Substitutions in an antibody Fv against tick glutaredoxin-2

The target was mitochondrial glutaredoxin-2 from ticks (Ixodoidea): MSAATDFIEQTLEKNPVVIFSKSYCPFCHKAKRVFDELQVPYLAVELDGRADGGDIQEVLKQKTGARTVPRVFVNKQCLGGGSDVENMYREEKLQKLLQSNGLL

The starting antibody Fv, numbered sequentially along each chain, was: VH: EVQLVQSGAEVKKPGESLKISCKGSGYLLKPGYTGWVRQMPGKGLEWMGIIELDDLETRYSPSFQGQVTISADKSITTAYLQWSSLKASDTAMYYCAREIMISPDTWEFLWGQGTLVTVSS VL: DIVMTQTPLSSPVTLGQPASISCRSSQSLESVQGINYLSWLQQRPGQPPRLLIYEGSKRLSGVPDRFSGSGAGTDFTLKISRVEAEDVGVYYCMQIYDYTATFGGGTKVEIK

A model of the two together, with the target as the first chain:
């Protein structure tokens, strides 16, 4: 079991909303703004600031089918990327998901 | 000055290979995204695909998947567009576009000068 | 996939008169914070595209104030209040979604 796998699993266990991100990525900022607008706290893991960022992306690819950022999780469920999150918000599916998990 | 500089115009025959380049300078030396856009003679702009220069991850428009290869050399901040076997229908102007930060939430593209590719028998 | 529809295809204008270009997207480009991720590009004859307007209505530094962008959600407009000879060219709306840029079909502005 890799250190990257352990890190991801522990991070998702401790934080209801997690965004795996890169600081220069506009799609990551779009995802963050959705949660900011809803006033829902999230942990942003900035992969470009980590020596193991590439390893984490590979594990995220294995877990979710994509290594691209952002990778957005709510209670360990991957919601996809920034555009997926925005679409879920516009369709009111994200709000319902967050409410059902006691996060909104 | 911050610029994207593309390789020069190419005249090729059908079936030949080709690799064109897009090199950034100044601020564009940092990690980021480089896209490629085709403009056929007298036509509009068509998105071909994009590469992230940090991890070299690529994504292609469906129309271009399998038709071209996008790659990069991170050490010289250069992106490439490559054909293994050119067709006459590949005759077009090709632009690279590199993301630049306009505001905290918005990145836009700075455009290269273009590379004219002419494929004729 | 997001489809960008631009009208008109051609806009011949008398020098000094206004021009108006419309862009419609198949889905909203507005963020939850009210930012519209829609850009306008200008391509003068023989030149590469260049950015004019970003976030639906914000002019890039150095773009003359006769260019204005407006609209929200799915419907956007670029206006040139007084067309000058240097404004001849093709104008494109553009958006970026999930690593893909999508362009409108272009509107040719020309002096009649």
């Amino acid at each position: 079991m890799s250190a990257a796998t352990d890190f991801i699993e522990q991070t998702l266990e401790k934080n209801p909303v997690v965004i795996f991100s890169k600081s220069y990525c506009p799609f990551c900022h779009k995802a963050k703004r959705v949660f900011d607008e809803l006033q829902v706290p999230y942990l942003a893991v900035e992969l470009d600031g980590r020596a193991d960022g590439g390893d984490i992306q590979e594990v995220l690819k294995q877990k979710t089918g994509a290594r691209t950022v952002p990778r957005v999780f709510v209670n360990k469920q991957c919601l996809g990327g920034g555009s997926d999150v925005e679409n879920m918000y516009r369709e009111e599916k994200l709000q319902k998901l967050l409410q059902s998990n006691g996060l909104l | 000055e911050v610029q994207l500089v593309q390789s020069g115009a190419e005249v090729k025959k059908p079936g030949e290979s080709l690799k064109i380049s897009c090199k950034g300078s100044g601020y564009l030396l940092k990690p980021g995204y480089t896209g490629w856009v085709r403009q056929m003679p007298g036509k509009g702009l068509e998105w071909m695909g994009i590469i992230e220069l940090d991890d070299l991850e690529t994504r292609y428009s469906p129309s271009f998947q399998g038709q071209v290869t996008i790659s990069a050399d991170k050490s010289i901040t250069t992106a490439y567009l490559q054909w293994s076997s050119l067709k006459a229908s590949d005759t077009a102007m090709y632009y690279c576009a590199r993301e630049i930060m306009i505001s905290p939430d918005t990145w836009e593209f700075l455009w290269g000068q273009g590379t004219l590719v002419t494929v004729s028998s | 996939d997001i489809v960008m529809t631009q009208t008109p295809l051609s806009s011949p204008v008398t020098l000094g008169q206004p021009a108006s270009i419309s862009c419609r997207s198949s889905q909203s480009l507005e963020s939850v914070q009210g930012i519209n991720y829609l850009s306008w590009l200008q391509q003068r004859p023989g030149q590469p595209p260049r950015l004019l307007i970003y976030e639906g209505s914000k002019r890039l530094s150095g773009v003359p104030d006769r260019f204005s962008g407006s609209g929200a959600g799915t419907d956007f407009t670029l206006k040139i209040s007084r067309v000058e000879a240097e404004d001849v060219g093709v104008y494109y709306c553009m958006q970026i979604y999930d690593y893909t840029a999508t362009f409108g079909g272009g509107t040719k502005v020309e002096i009649k």

All structures and binding outcomes here were computed predictions, not laboratory measurements.

When light Glu30 was changed to Gln, predicted binding stayed about the same. Both side chains only grazed target Arg90, so the negative charge probably contributed little. The starting design was retained.

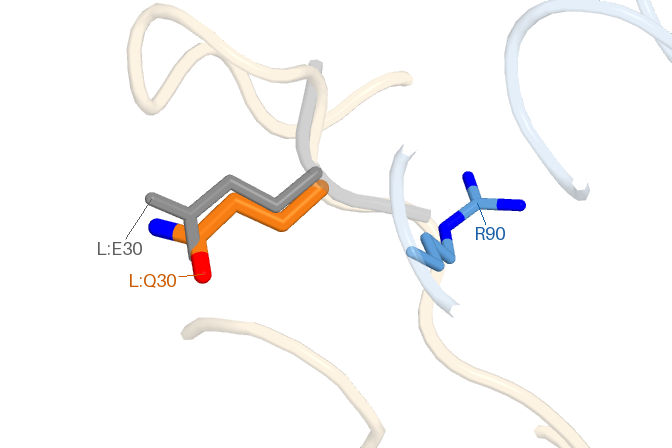
Light Glu30 to Gln near target Arg90, with the old side chain gray, the new one orange and the target blue. The close-ups each come from a single predicted structure, whose polar contacts are dashed; a bond that most other predictions lack is treated as absent in the text.

Incorporating light Gln33 to Leu left predicted affinity essentially unchanged, and Gln stayed. Both lay against target Arg33, while Leu traded a hydrogen bond to target Glu37 for packing against it. That bond appeared dispensable.

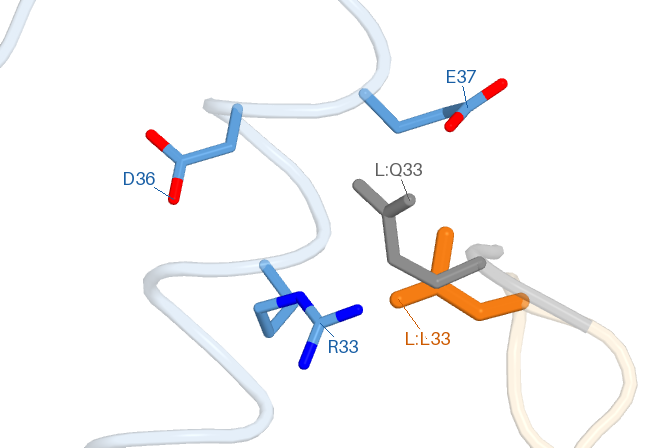
Light Gln33 to Leu, with target Arg33, Asp36 and Glu37.

Relative to the best design so far, heavy Asp55 to Tyr was predicted to bind worse. Asp had formed a salt bridge with target Lys22 and a hydrogen bond with target Gln57. The variant could not be placed reliably, but losing the charge was a plausible cause.

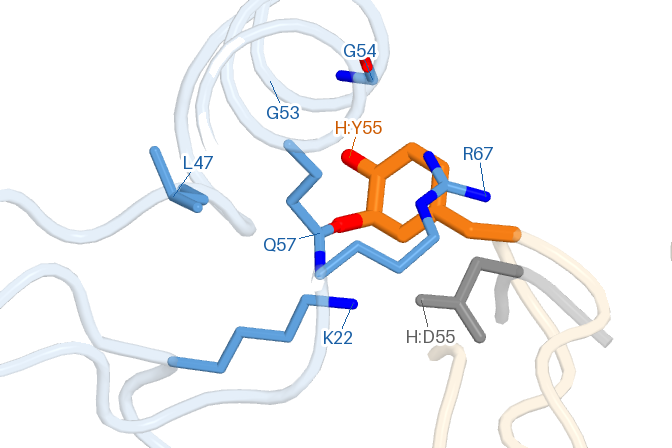
Heavy Asp55 to Tyr, with target Lys22, Gln57 and Arg67.

The heavy Asp105 to Phe variant, also built from the start, was a weaker binder in the prediction. Asp had packed against target Arg33 and formed a salt bridge that Phe could not supply. How the variant sat on the target was uncertain.

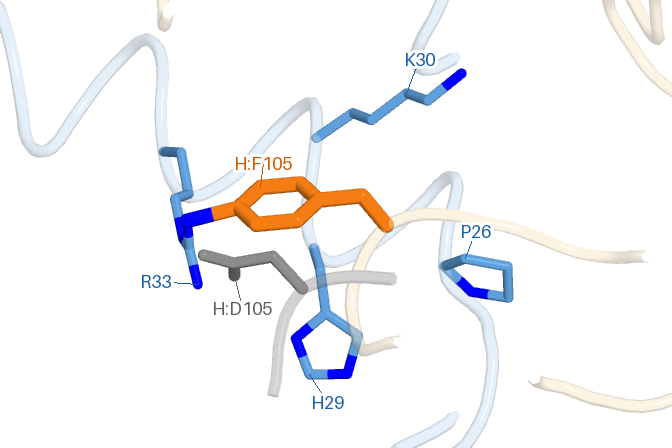
Heavy Asp105 to Phe, with target His29, Lys30 and Arg33.

When light Ser28 was changed to Met, modelled binding hardly moved, and Ser stayed. The longer, hydrophobic side chain only brushed target Arg90, just as Ser had.

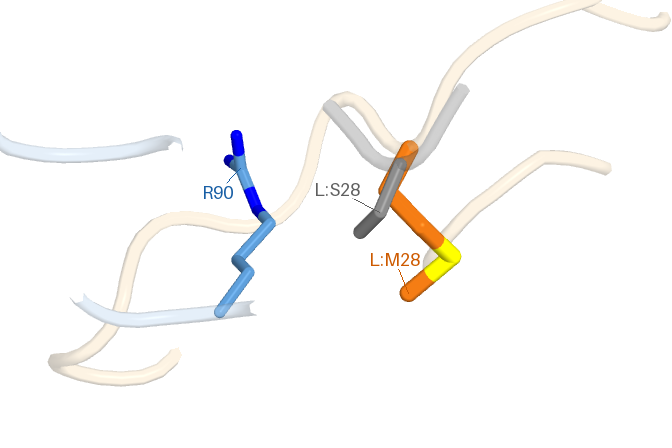
Light Ser28 to Met, with target Arg90.

Introducing light Gln33 to Tyr made little difference to computed affinity, and Gln again stayed. Like Leu, Tyr rested against target Arg33 and Glu37. Heavy Asp105 and light Val32 lost packing on those respective residues, at no evident net cost.

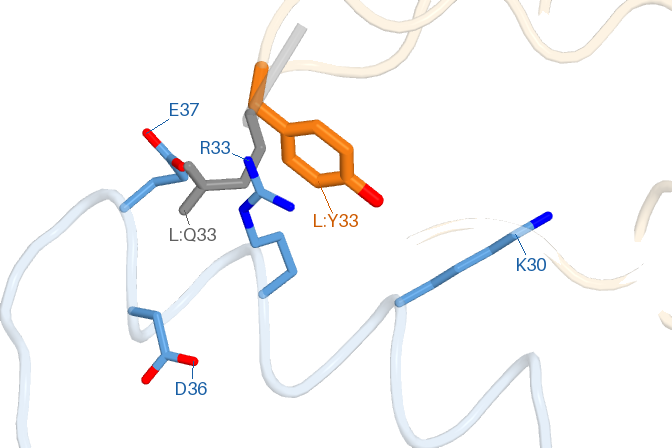
Light Gln33 to Tyr, with target Arg33 and Glu37.

Compared with the best design so far, heavy Glu52 to Tyr was expected to bind worse. Glu had made a salt bridge to target Lys22 and a hydrogen bond to target Tyr24. No dependable arrangement emerged for the variant, though a bulky, neutral ring seemed a poor replacement for that acid.

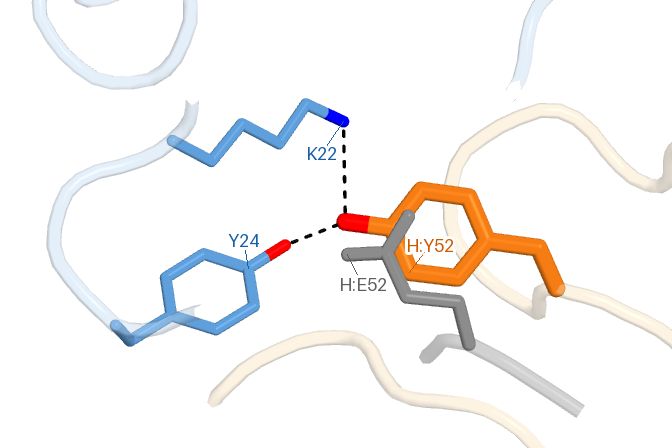
Heavy Glu52 to Tyr, with target Lys22 and Tyr24.

The light Tyr99 to His variant was predicted to be neither stronger nor weaker than the start, which remained the best design so far. Tyr had packed against target Phe27 and Thr68 and hydrogen-bonded to the backbone of target Val69. His lay against target Pro26 and Phe27, perhaps offsetting the lost contacts, which included heavy Asp105's packing on target Arg33.

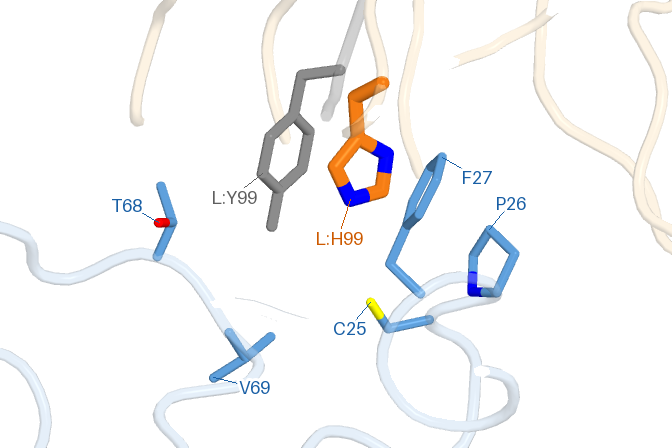
Light Tyr99 to His, with target Pro26, Phe27, Thr68 and Val69.

When heavy Glu52 was changed to Asp, predicted binding improved, and the substitution was carried forward. Asp preserved the salt bridge to target Lys22 and the hydrogen bond to target Tyr24, and also packed against that tyrosine. Heavy Asp54 joined it there and heavy Tyr33 reached target Pro26, although heavy Asp105 lost packing on target Arg33. The shorter acid probably let the surfaces settle closer together.

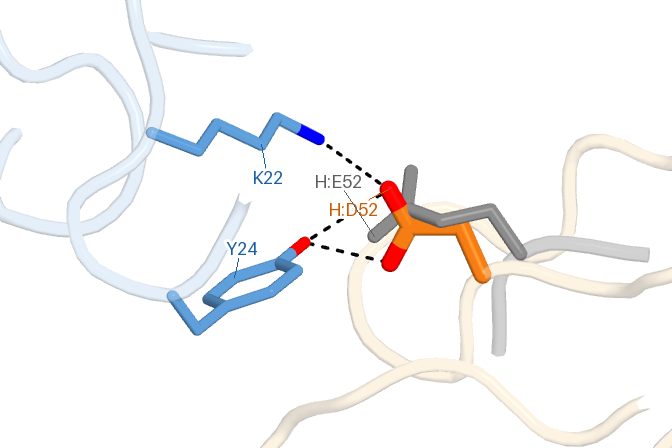
Heavy Glu52 to Asp, with target Lys22 and Tyr24.

Incorporating heavy Glu99 to Leu greatly boosted predicted affinity, giving a new best design so far. Glu had scarcely reached target Pro26, whereas Leu packed against it. Proline's nonpolar ring probably suited a hydrocarbon neighbor better than a charge that prefers water. Elsewhere, light Val32 gained packing on target Arg33, light Tyr37 lost a hydrogen bond to that arginine, and light Gln33 lost packing on target Glu37.

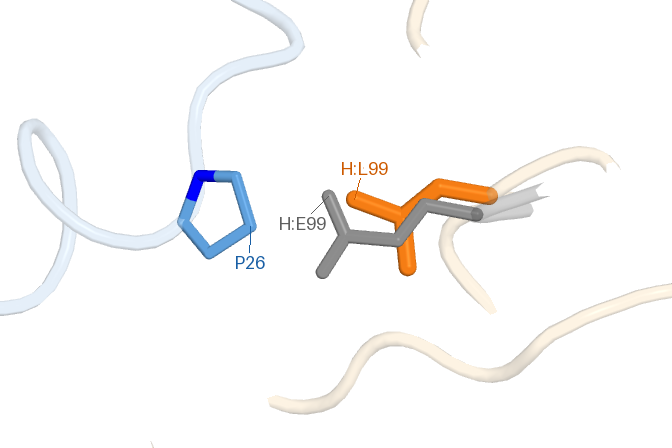
Heavy Glu99 to Leu, with target Pro26.

Relative to that design, light Asp98 to Lys was predicted to bind worse. Asp had only skimmed target Phe27, while Lys hydrogen-bonded to target Ser83. Heavy Pro104 gained a backbone hydrogen bond to target His29, and light Val32 lost packing on target Arg33. These contacts did not readily explain the decline.

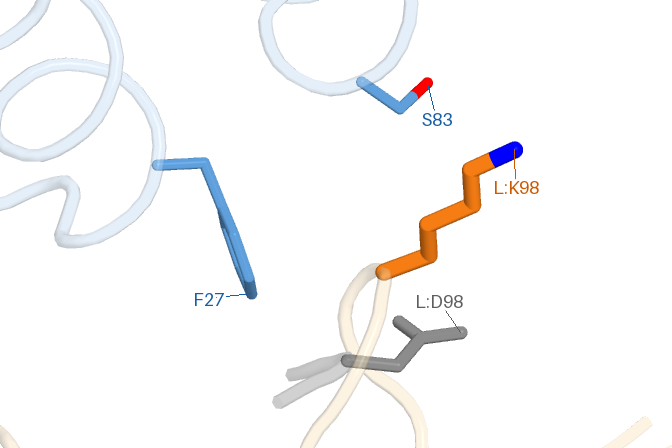
Light Asp98 to Lys, with target Phe27 and Ser83 and the old binder overlaid on the new pose.

The heavy Tyr33 to Arg variant, built from the best design so far, was by far the weaker binder in the prediction. Tyr had covered target Tyr24, Cys25 and Pro26. The variant's position was uncertain, but a flexible, charged side chain probably matched this largely nonpolar patch poorly.

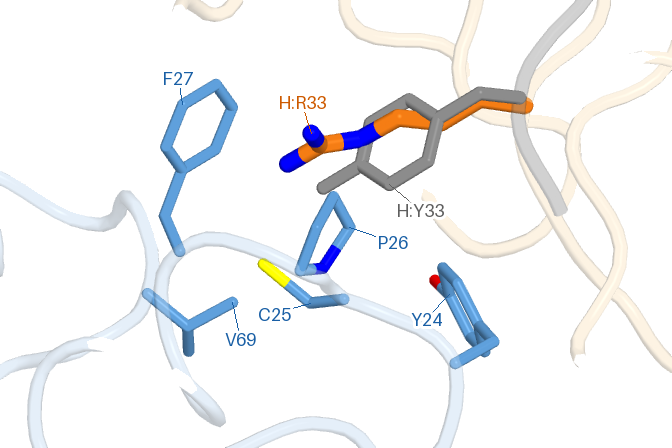
Heavy Tyr33 to Arg, with target Tyr24, Cys25 and Pro26.

When heavy Leu99 was changed to Tyr, modelled binding weakened. Tyr reached target Phe27 as well as Pro26, while light Val32 lost packing on target Arg33. With Leu ahead of both Glu and Tyr, this site seemed to favor a nonpolar side chain of moderate size.

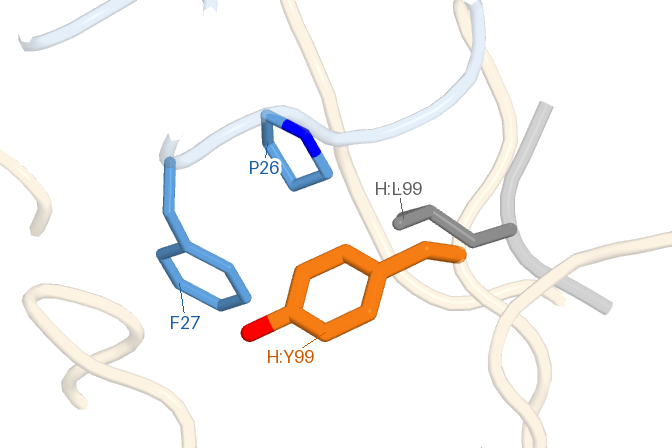
Heavy Leu99 to Tyr, with target Pro26 and Phe27.

Introducing light Val32 to Tyr sharply reduced predicted affinity. Val had nestled against the target's helical residues Arg33, Val34 and Tyr89. Tyr gave up Arg33, kept the other two, and added packing on target Glu37 and a hydrogen bond to the backbone of target Val34. Despite those additions, the ring may have been too large to fit comfortably.

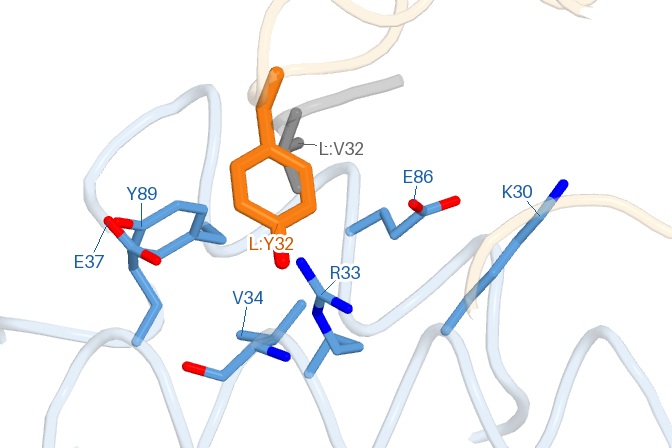
Light Val32 to Tyr, with target Arg33, Val34, Glu37 and Tyr89 and the old binder overlaid on the new pose.

Against the best design so far, light Tyr97 to Asp was predicted to bind better, and it was kept. Tyr had made a backbone hydrogen bond to target Lys30 and hydrogen bonds to target Glu86 and Arg90. Asp replaced these with a salt bridge to the same lysine, which apparently outweighed both their loss and the nearby negative charge of target Glu86.

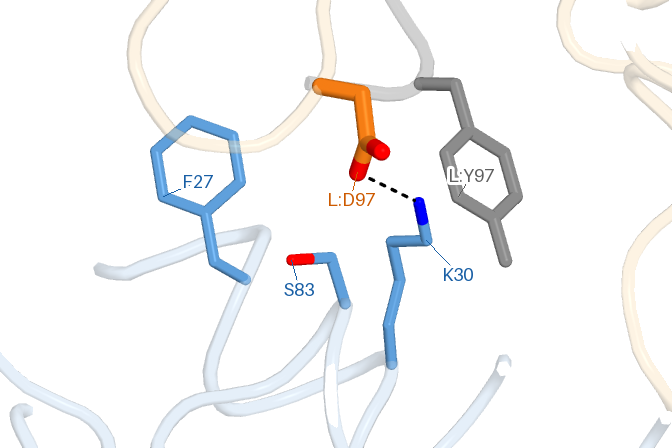
Light Tyr97 to Asp, with target Phe27, Lys30 and Ser83 and the old binder overlaid on the new pose.

The heavy Asp52 to Glu variant, built from that design, was predicted to be much the weaker binder. Glu kept the salt bridge to target Lys22 and the hydrogen bond to target Tyr24, and packed against both, so contacts alone did not explain the drop. As in the earlier comparison, the shorter acid probably offered better geometry.

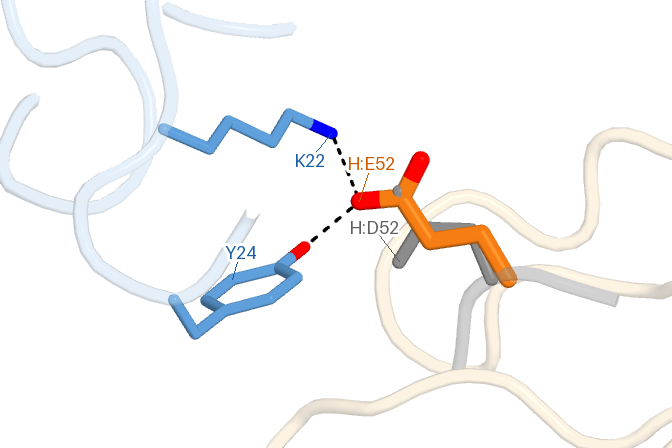
Heavy Asp52 to Glu, with target Lys22 and Tyr24.

When heavy Thr58 was changed to Ala, computed binding improved, and the substitution was retained. Neither residue made steady contact with the target. However, new packing appeared between heavy Asp55 and target Gln57, heavy Arg59 and target Thr68, and heavy Trp107 and target Lys30. The smaller side chain may have helped indirectly by letting its loop adjust.

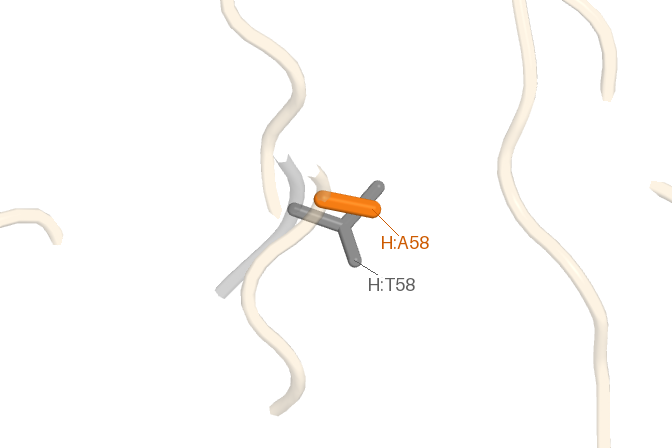
Heavy Thr58 to Ala, with no target residue close enough to be drawn.

Incorporating heavy Trp107 to Met reduced predicted affinity. Met kept Trp's packing on target Pro26 and Lys30 and added target Phe27. Nearby heavy residues gained packing on target Pro26 and Phe27, but heavy Met101 lost it on target Tyr24, as did heavy Pro104 on target His29. The broad, rigid Trp ring may have supported its loop better.

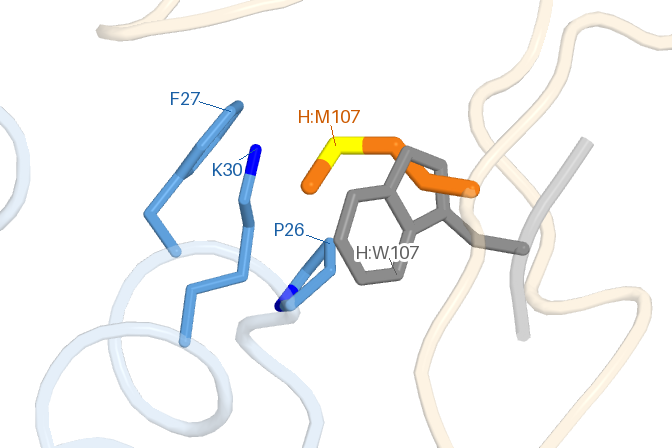
Heavy Trp107 to Met, with target Pro26, Phe27 and Lys30.

The best design overall combined heavy Glu52 to Asp, heavy Thr58 to Ala, heavy Glu99 to Leu and light Tyr97 to Asp. It was predicted to bind far better than the start, with a confidently modelled interface.

Its sequence was: VH: EVQLVQSGAEVKKPGESLKISCKGSGYLLKPGYTGWVRQMPGKGLEWMGIIDLDDLEARYSPSFQGQVTISADKSITTAYLQWSSLKASDTAMYYCARLIMISPDTWEFLWGQGTLVTVSS VL: DIVMTQTPLSSPVTLGQPASISCRSSQSLESVQGINYLSWLQQRPGQPPRLLIYEGSKRLSGVPDRFSGSGAGTDFTLKISRVEAEDVGVYYCMQIDDYTATFGGGTKVEIK

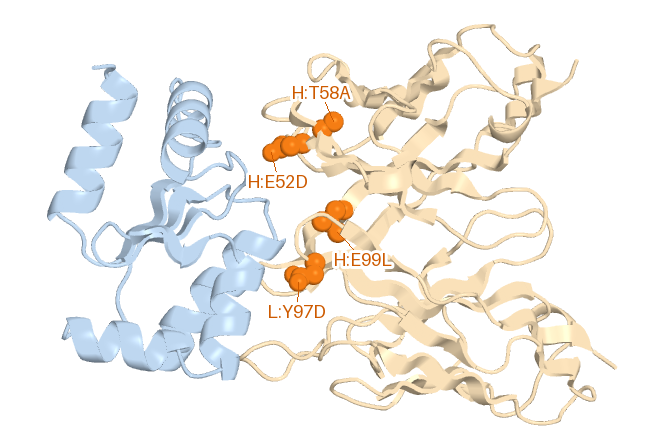
The final complex, with the target pale blue, the binder pale orange and side chains that differ from the start as orange spheres.

Overall, the predictions favored close packing over the target stretch from Tyr24 to Phe27. That meant aromatic rings at heavy Tyr33 and Trp107 and a medium-sized hydrophobic side chain at heavy Leu99, with light Ile96 and Tyr99 covering target Phe27. Against the target's helices, compact light Val32 was preferred.

Around that patch, the predictions favored acids facing the target's positive charges: heavy Asp52 and Asp55, alongside Asp54, at target Lys22, light Asp97 at target Lys30, and heavy Asp105 at target Arg33. Length mattered as well as charge at heavy position 52, and small Ala was preferred to Thr at heavy position 58. Light positions 28, 30, 33 and 99 tolerated the substitutions tried.

The changes to avoid, by these predictions, were aromatic replacements for the salt-bridging acids, Glu at heavy position 52, Arg at heavy 33, Glu or Tyr at heavy 99, Met at heavy 107, Tyr at light 32 and Lys at light 98.